A loop with exposed backbone groups asks a binder for well-placed hydrogen bonds, while a helix carrying both greasy side chains and arginines asks for hydrophobic cover that leaves room for charge. This site on ADP-ribose pyrophosphatase YjhB, a NUDIX family enzyme from Actinomycetes, put the two side by side. Every structure and binding effect described here was computed, and none was measured.

The target sequence: MPTPDFIRRLRAHIGQDLLWLIGVTAVVVDAERRVLLHRRADDGAWSTPGGIVEPGEQPAAALVREVEEETGVLVVCERIGGVSSEEPFTYANGDRVQFMDIAFRCRPVGGEARVDGDESLDVGWFPLDGLPPLSGTVLRRIRCAFAEGAAWFAAPDADPAPRAVPEAAPAPAPPVARPGGSGG

The starting minibinder, 66 residues long: MDDDEELIFELLVDEFGDGPFTIEEIGEDDEKRTYRIHLTDDPESYFELTQYDKNGEPWVSVKRVK

Structure prediction before any mutation:
Amino acid sequence: MPTPDFIRRLRAHIGQDLLWLIGVTAVVVDAERRVLLHRRADDGAWSTPGGIVEPGEQPAAALVREVEEETGVLVVCERIGGVSSEEPFTYANGDRVQFMDIAFRCRPVGGEARVDGDESLDVGWFPLDGLPPLSGTVLRRIRCAFAEGAAWFAAPDADPAPRAVPEAAPAPAPPVARPGGSGG
Amino acid sequence: MDDDEELIFELLVDEFGDGPFTIEEIGEDDEKRTYRIHLTDDPESYFELTQYDKNGEPWVSVKRVK
Repeated sequence: MPTPDFIRRLRAHIGQDLLWLIGVTAVVVDAERRVLLHRRADDGAWSTPGGIVEPGEQPAAALVREVEEETGVLVVCERIGGVSSEEPFTYANGDRVQFMDIAFRCRPVGGEARVDGDESLDVGWFPLDGLPPLSGTVLRRIRCAFAEGAAWFAAPDADPAPRAVPEAAPAPAPPVARPGGSGG
Repeated sequence: MDDDEELIFELLVDEFGDGPFTIEEIGEDDEKRTYRIHLTDDPESYFELTQYDKNGEPWVSVKRVK
């Protein structure tokens, strides 16, 4: 995904200063209880698909759009699994970002998983007993999506950028601003 | 086990657990730790949970072995 125009315009004014963005991430669970993951082009890590909410866009609309763009899968959102601040992150070009992430539990309703060739190197459905290496952030999203009840949030005394525990290894972000499921 | 390992262990128990559970660390080096996890009474059916250290951050994978 190329850098959205609104981000480029902001960068013209703030340079590389920390920019706070809204990210959305999907834990898509099919009828066989497999989870949809994509392999990120920027670092080669598997993660939950997602993206940036753009001005004027509702979070669920952004999520459906981003999942289709990255994976070819059409989804509906069933509930919010959790809300978090992700760890601040510096892109290779020096731009600094921090995401507030809204993670959704979703189910597929159409399309077929495919590689988009831009942001994703691979796309696949993974059973819970065959997960590739995933960060603590991705694991938490998955756990929260399979849990019942209200959306998860960190206790008020948690660090503002939750560390990799329970995130099991991030990636440097892609050259495009993407939601911070630190690959990890 | 740390918090990330605990999250995935709990998920496996909820999804696949049937009976007493055991966890045994079976390997550790500078880059990773591996656990063998039984979630049933079948000794030939188990999971390997591996925690990696990638640039100071833990990552976890899961593989069913049989």

The binder's first helix laid Leu7, Ile8 and Leu11 against the target's helix, while its Glu10 and Asp14 formed salt bridges with target Arg143. Its fourth strand ran along the target's loop, where binder Val60, Val62 and Arg64 paired backbone to backbone with target Leu134, Leu131 and Asp129. A script made each candidate by swapping residues in the incumbent, the best design so far.

With Y52V and V62H, predicted binding weakened sharply. Binder Val52 lost the tyrosine's contact with target Pro133, and His62 traded the backbone pairing with target Leu131 for a hydrogen bond to the backbone of target Leu128. The bulkier histidine may have pried the strand from the loop, though neither swap was tested alone.

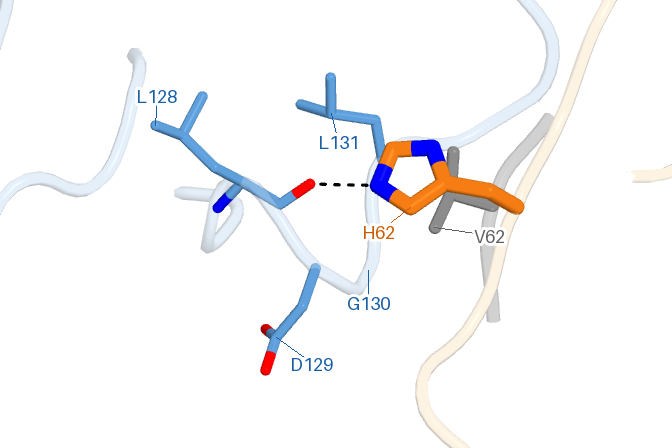
V62H beside target Leu128 through Leu131, with the old side chain gray, the new one orange and the target's residues blue. These views use one predicted model apiece and draw its polar contacts as dashes; the text goes by what most predictions agree on, which may be fewer bonds.

The candidate containing L7F, I8V and K54Y was predicted to bind about as tightly as the incumbent, which stayed. Binder Phe7 still lay against target Arg140 and Arg143, and Val8 against target Leu139, suggesting some freedom in hydrophobic size. Binder Tyr54 reached Pro174 in the target's tail, to no evident benefit.

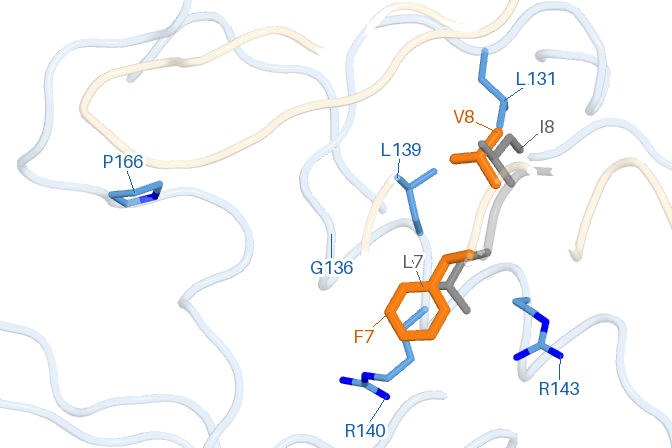
L7F and I8V near target Leu139, Arg140 and Arg143.

For V60I and R64M, the computed effect on binding was neutral. Both positions kept their backbone hydrogen bonds, although methionine gave up the salt bridge with target Asp129. That charge pair appeared dispensable, as exposed salt bridges often are.

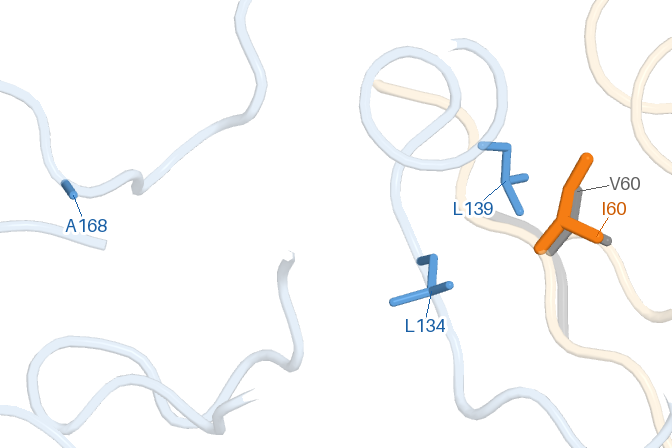
V60I with target Leu134, Leu139 and Ala168.

The Y52L mutant was expected to bind much as the incumbent did. Leucine took over the tyrosine's contact with target Pro133, which apparently did not require an aromatic ring.

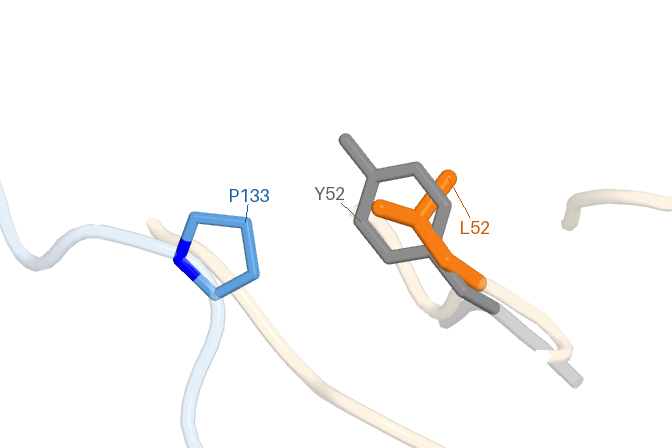
Y52L beside target Pro133.

Swapping in F16I and E57F signaled a large loss of predicted affinity. Binder Phe16 had rested on target Leu128 and Asp129, and Glu57 on target Ala169. The new candidate could not be placed reliably on the target, so its contacts offered no explanation.

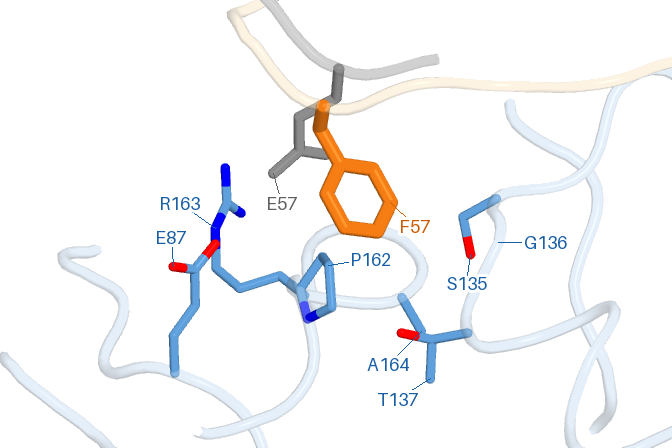
E57F with target residues including Glu87, Ser135 and Arg163.

With L11F alone, modelled binding fell steeply. Binder Leu11 had nestled among target Leu128, Arg143 and Phe146. Phenylalanine lost the Arg143 contact, and binder Glu15, a helical turn away, stopped packing against target Arg33. The ring was probably too bulky for the helix to sit as before.

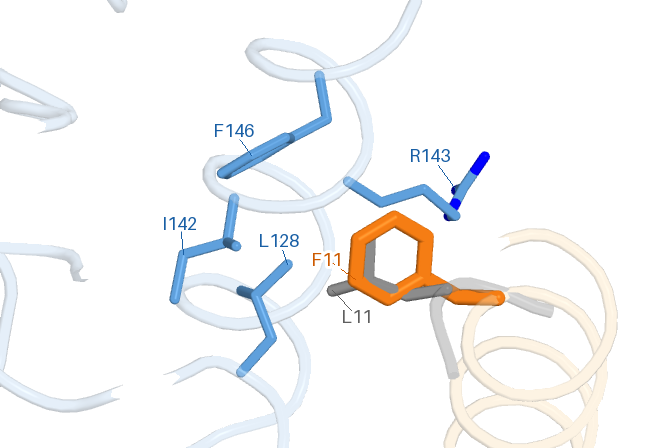
L11F among target Leu128, Ile142, Arg143 and Phe146.

The sequence containing D3E and P58D showed essentially unchanged predicted affinity. Binder position 3 had no lasting target contact with either acid, and position 58 only grazed target Ser135 and Gly136 before and after, so there was presumably little to disturb.

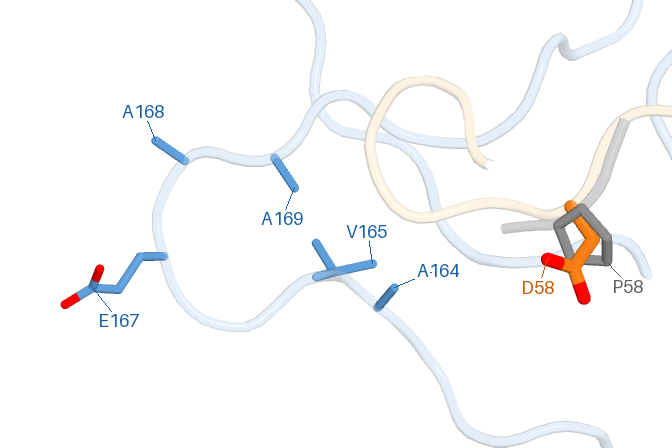
P58D with target Ala164, Val165 and Glu167 through Ala169.

For E57N, the modelled effect on binding was negligible. Asparagine let go of target Ala169, suggesting that this contact between the binder's fourth strand and the target's tail contributed little.

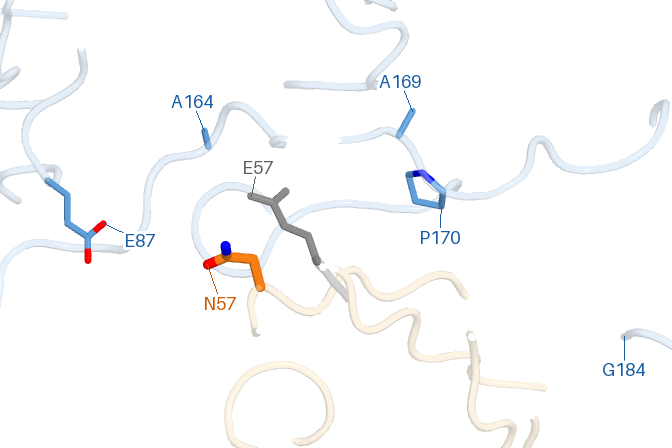
E57N with target residues including Ala164, Ala169 and Pro170.

The E15Q, F16L and E57M mutant was expected to bind far less avidly than the incumbent, and no trustworthy bound arrangement emerged. The swaps removed the charge that binder Glu15 had offered target Arg33 and the ring that Phe16 had laid on target Leu128. Either loss could have mattered, but the three changes could not be separated.

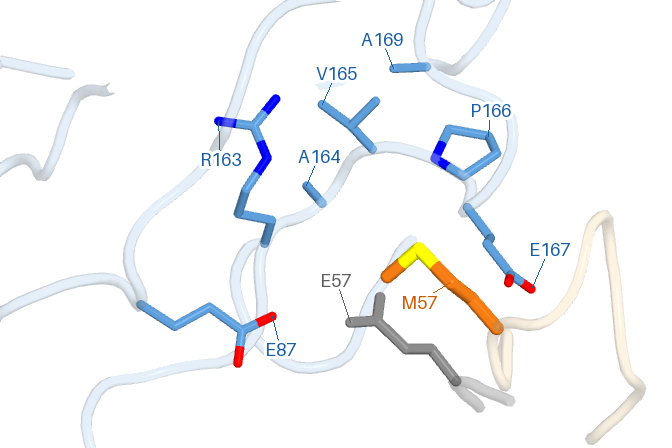
E57M with target residues including Glu87, Arg163 and Ala169.

Pairing L11F with E57N pointed to a steep drop in computed affinity. This time binder Phe11 kept all of leucine's partners and added target Ile142, yet binder Glu15 again lost its packing against target Arg33. Given how each swap had fared alone, phenylalanine was the likely cause, despite touching more of the target.

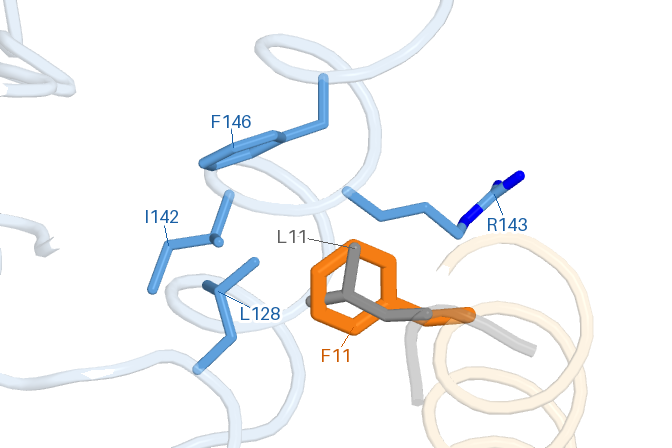
L11F with target Leu128, Ile142, Arg143 and Phe146.

With D14G and F16A, predicted binding weakened, and the binder settled in a different orientation. Its Gly14 lost the salt bridge with target Arg143 and merely brushed the tail, while Ala16 no longer reached target Leu128 or Asp129. Trimming both side chains plausibly unmoored the helix, which glycine would also tend to loosen.

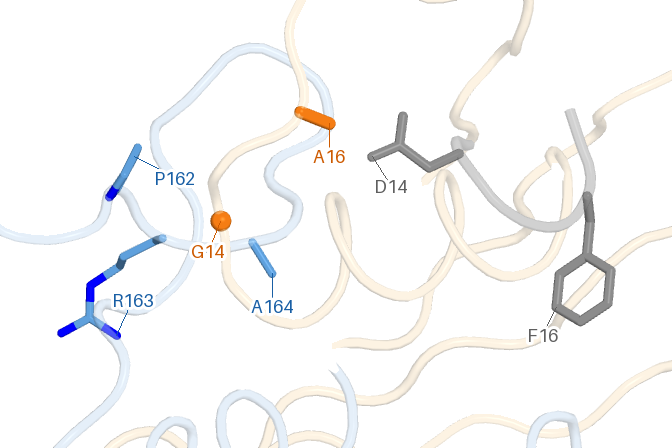
F16A and D14G near target Pro162, Arg163 and Ala164, with the old binder laid onto the new pose.

The candidate containing L11A, F16Y and R64K was predicted to bind more loosely. Binder Ala11 only skimmed target Leu128 and Arg143, Tyr16 kept the phenylalanine's partners, and Lys64 held the backbone bond to target Asp129 without the salt bridge. Underfilling position 11 seemed the likeliest cost, and new packing by binder Ile8, Leu12 and Val62 evidently did not compensate. The starting design remained the incumbent.

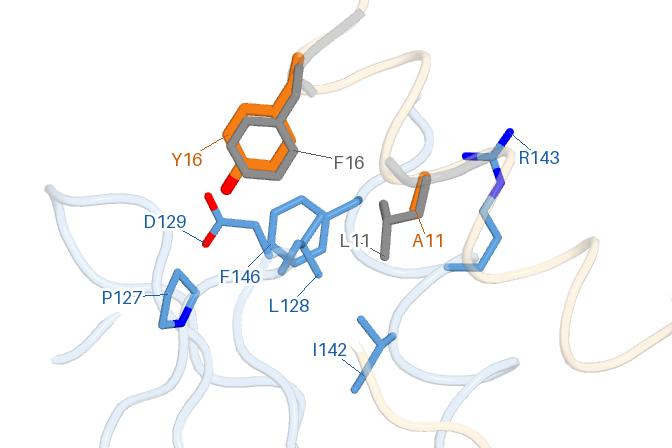
F16Y and L11A near target Leu128, Asp129, Arg143 and Phe146.

For V60Y and V62S, the computed effect on binding was favorable, and both were carried forward. Binder Tyr60 kept valine's contacts and extended to target Gly136. Binder Ser62 preserved the backbone pairing while adding hydrogen bonds to the backbone of target Leu128, Gly130 and Leu131. A small hydroxyl seemed well suited to this loop, though the tyrosine may have shared the credit. Binder Leu11 and Leu12 also gained contacts with target Ile142 and Asp129, respectively.

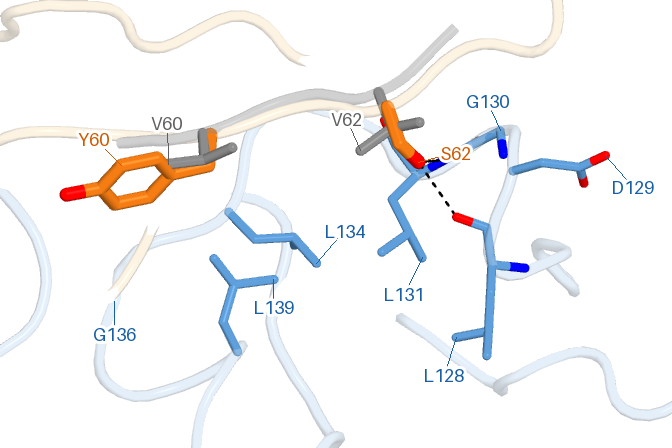
V60Y and V62S with target Leu128 through Leu131, Leu134, Gly136 and Leu139.

The W59M mutant was expected to bind more avidly than this new incumbent, and replaced it. Methionine stayed against target Pro133, Leu134 and Ser135 but shed tryptophan's contacts with target Ala45 and Val165. Binder Leu7 gained target Leu139 and Ile8 gained target Leu131, while Tyr60 slipped off target Gly136. A slimmer, flexible side chain may have let the binder seat itself better.

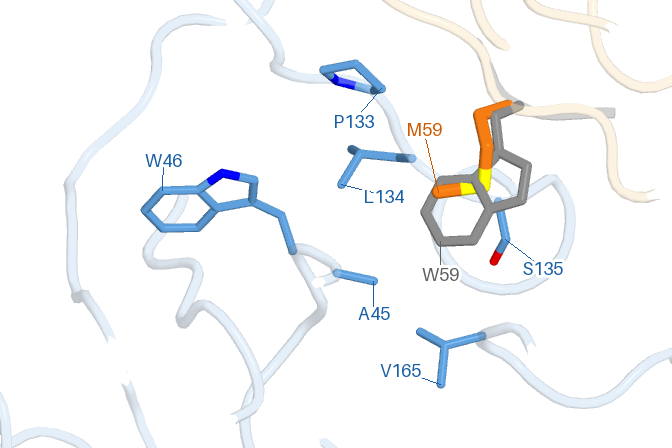
W59M near target Ala45, Pro133, Leu134, Ser135 and Val165.

The S62D swap brought a large predicted loss of affinity and left no dependable model of the complex. Serine's hydroxyl can donate a hydrogen bond, whereas charged aspartate cannot. Facing backbone carbonyls and target Asp129, the acid was probably repelled.

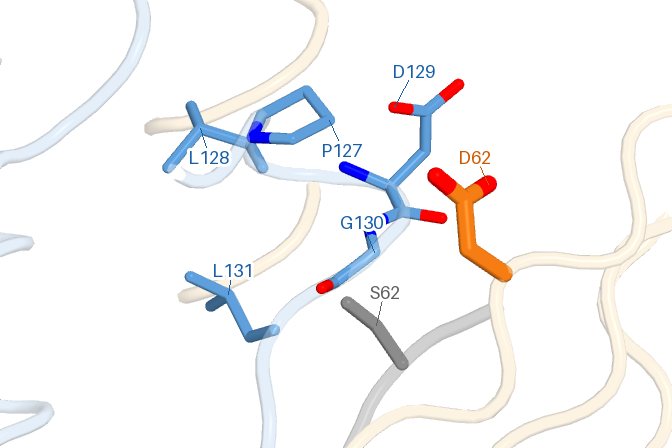
S62D beside target Pro127 through Leu131, with the variant laid onto the earlier design's pose.

With F47I and P58T, predicted binding held steady, and neither swap was kept. Ile47, on the binder's third strand, still met target Asp129, and Thr58 stayed at the fringe of the interface. Contacts shuffled along the binder's helix, where Asp14 lost its salt bridge with target Arg143, at no apparent net cost.

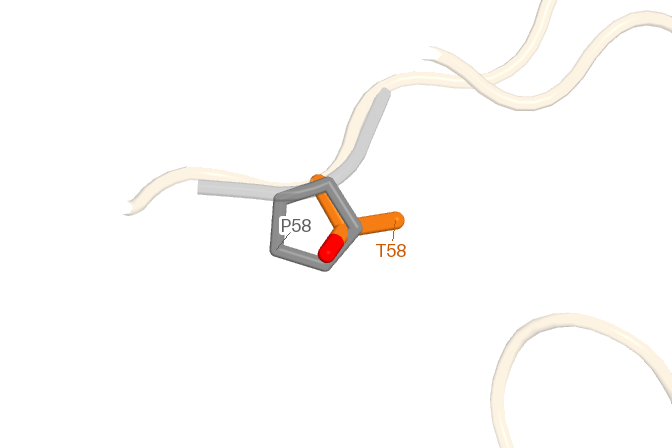
P58T, with no target residue close enough to be drawn.

The sequence containing I8L, T34I and Y52E was predicted to bind more tightly and became the incumbent. Binder Leu8 kept target Leu139 but released target Leu131, position 34 on the second strand made no lasting contact before or after, and Glu52 left target Pro133. These contacts did not explain the gain, and no single swap could be credited.

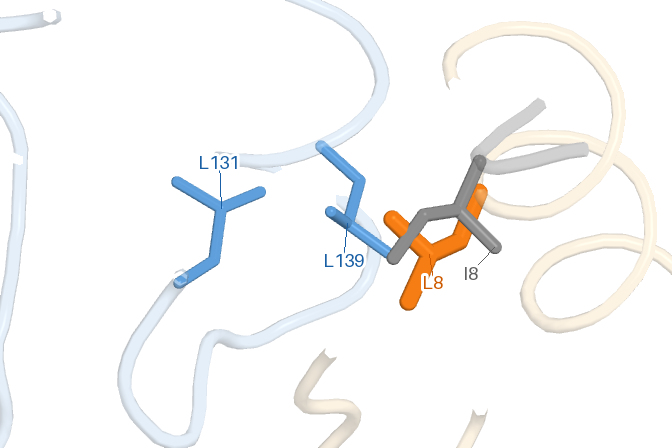
I8L with target Leu131 and Leu139.

That candidate was the best overall. Carrying I8L, T34I, Y52E, W59M, V60Y and V62S, it was predicted to bind far better than the start, with a confidently modelled interface.

Its sequence: MDDDEELLFELLVDEFGDGPFTIEEIGEDDEKRIYRIHLTDDPESYFELTQEDKNGEPMYSSKRVK

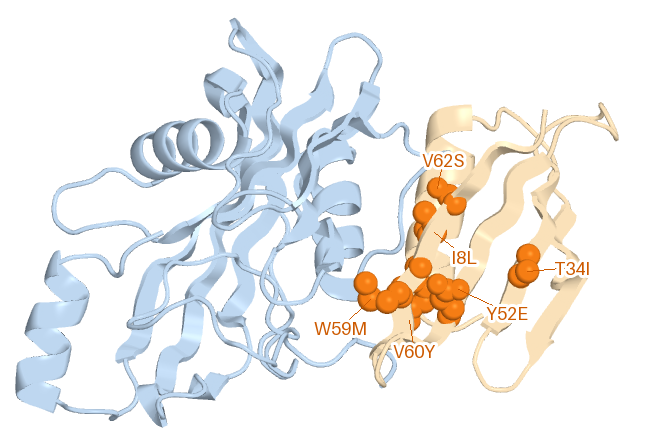
The final complex, with the target pale blue, the binder pale orange and the side chains that differ from the start as orange spheres.

Against this target, the predictions favored a strand paired with the loop's backbone through binder positions 60, 62 and 64. Serine at 62, bonding into the loop, did best alongside tyrosine at 60, lying over target Gly136 and Leu139. Flexible methionine was preferred to tryptophan at 59, while the charge at 64 seemed optional.

On the binder's helix, they favored hydrophobic residues at 7 and 8, leucine at 11 and phenylalanine at 16, with acids at 10, 14 and 15 retained opposite target Arg143 and Arg33. They argued against aspartate at binder position 62 and phenylalanine at 11. Histidine at 62, alanine at 11 and replacements for Phe16 also looked best avoided, although these were only tested alongside other swaps.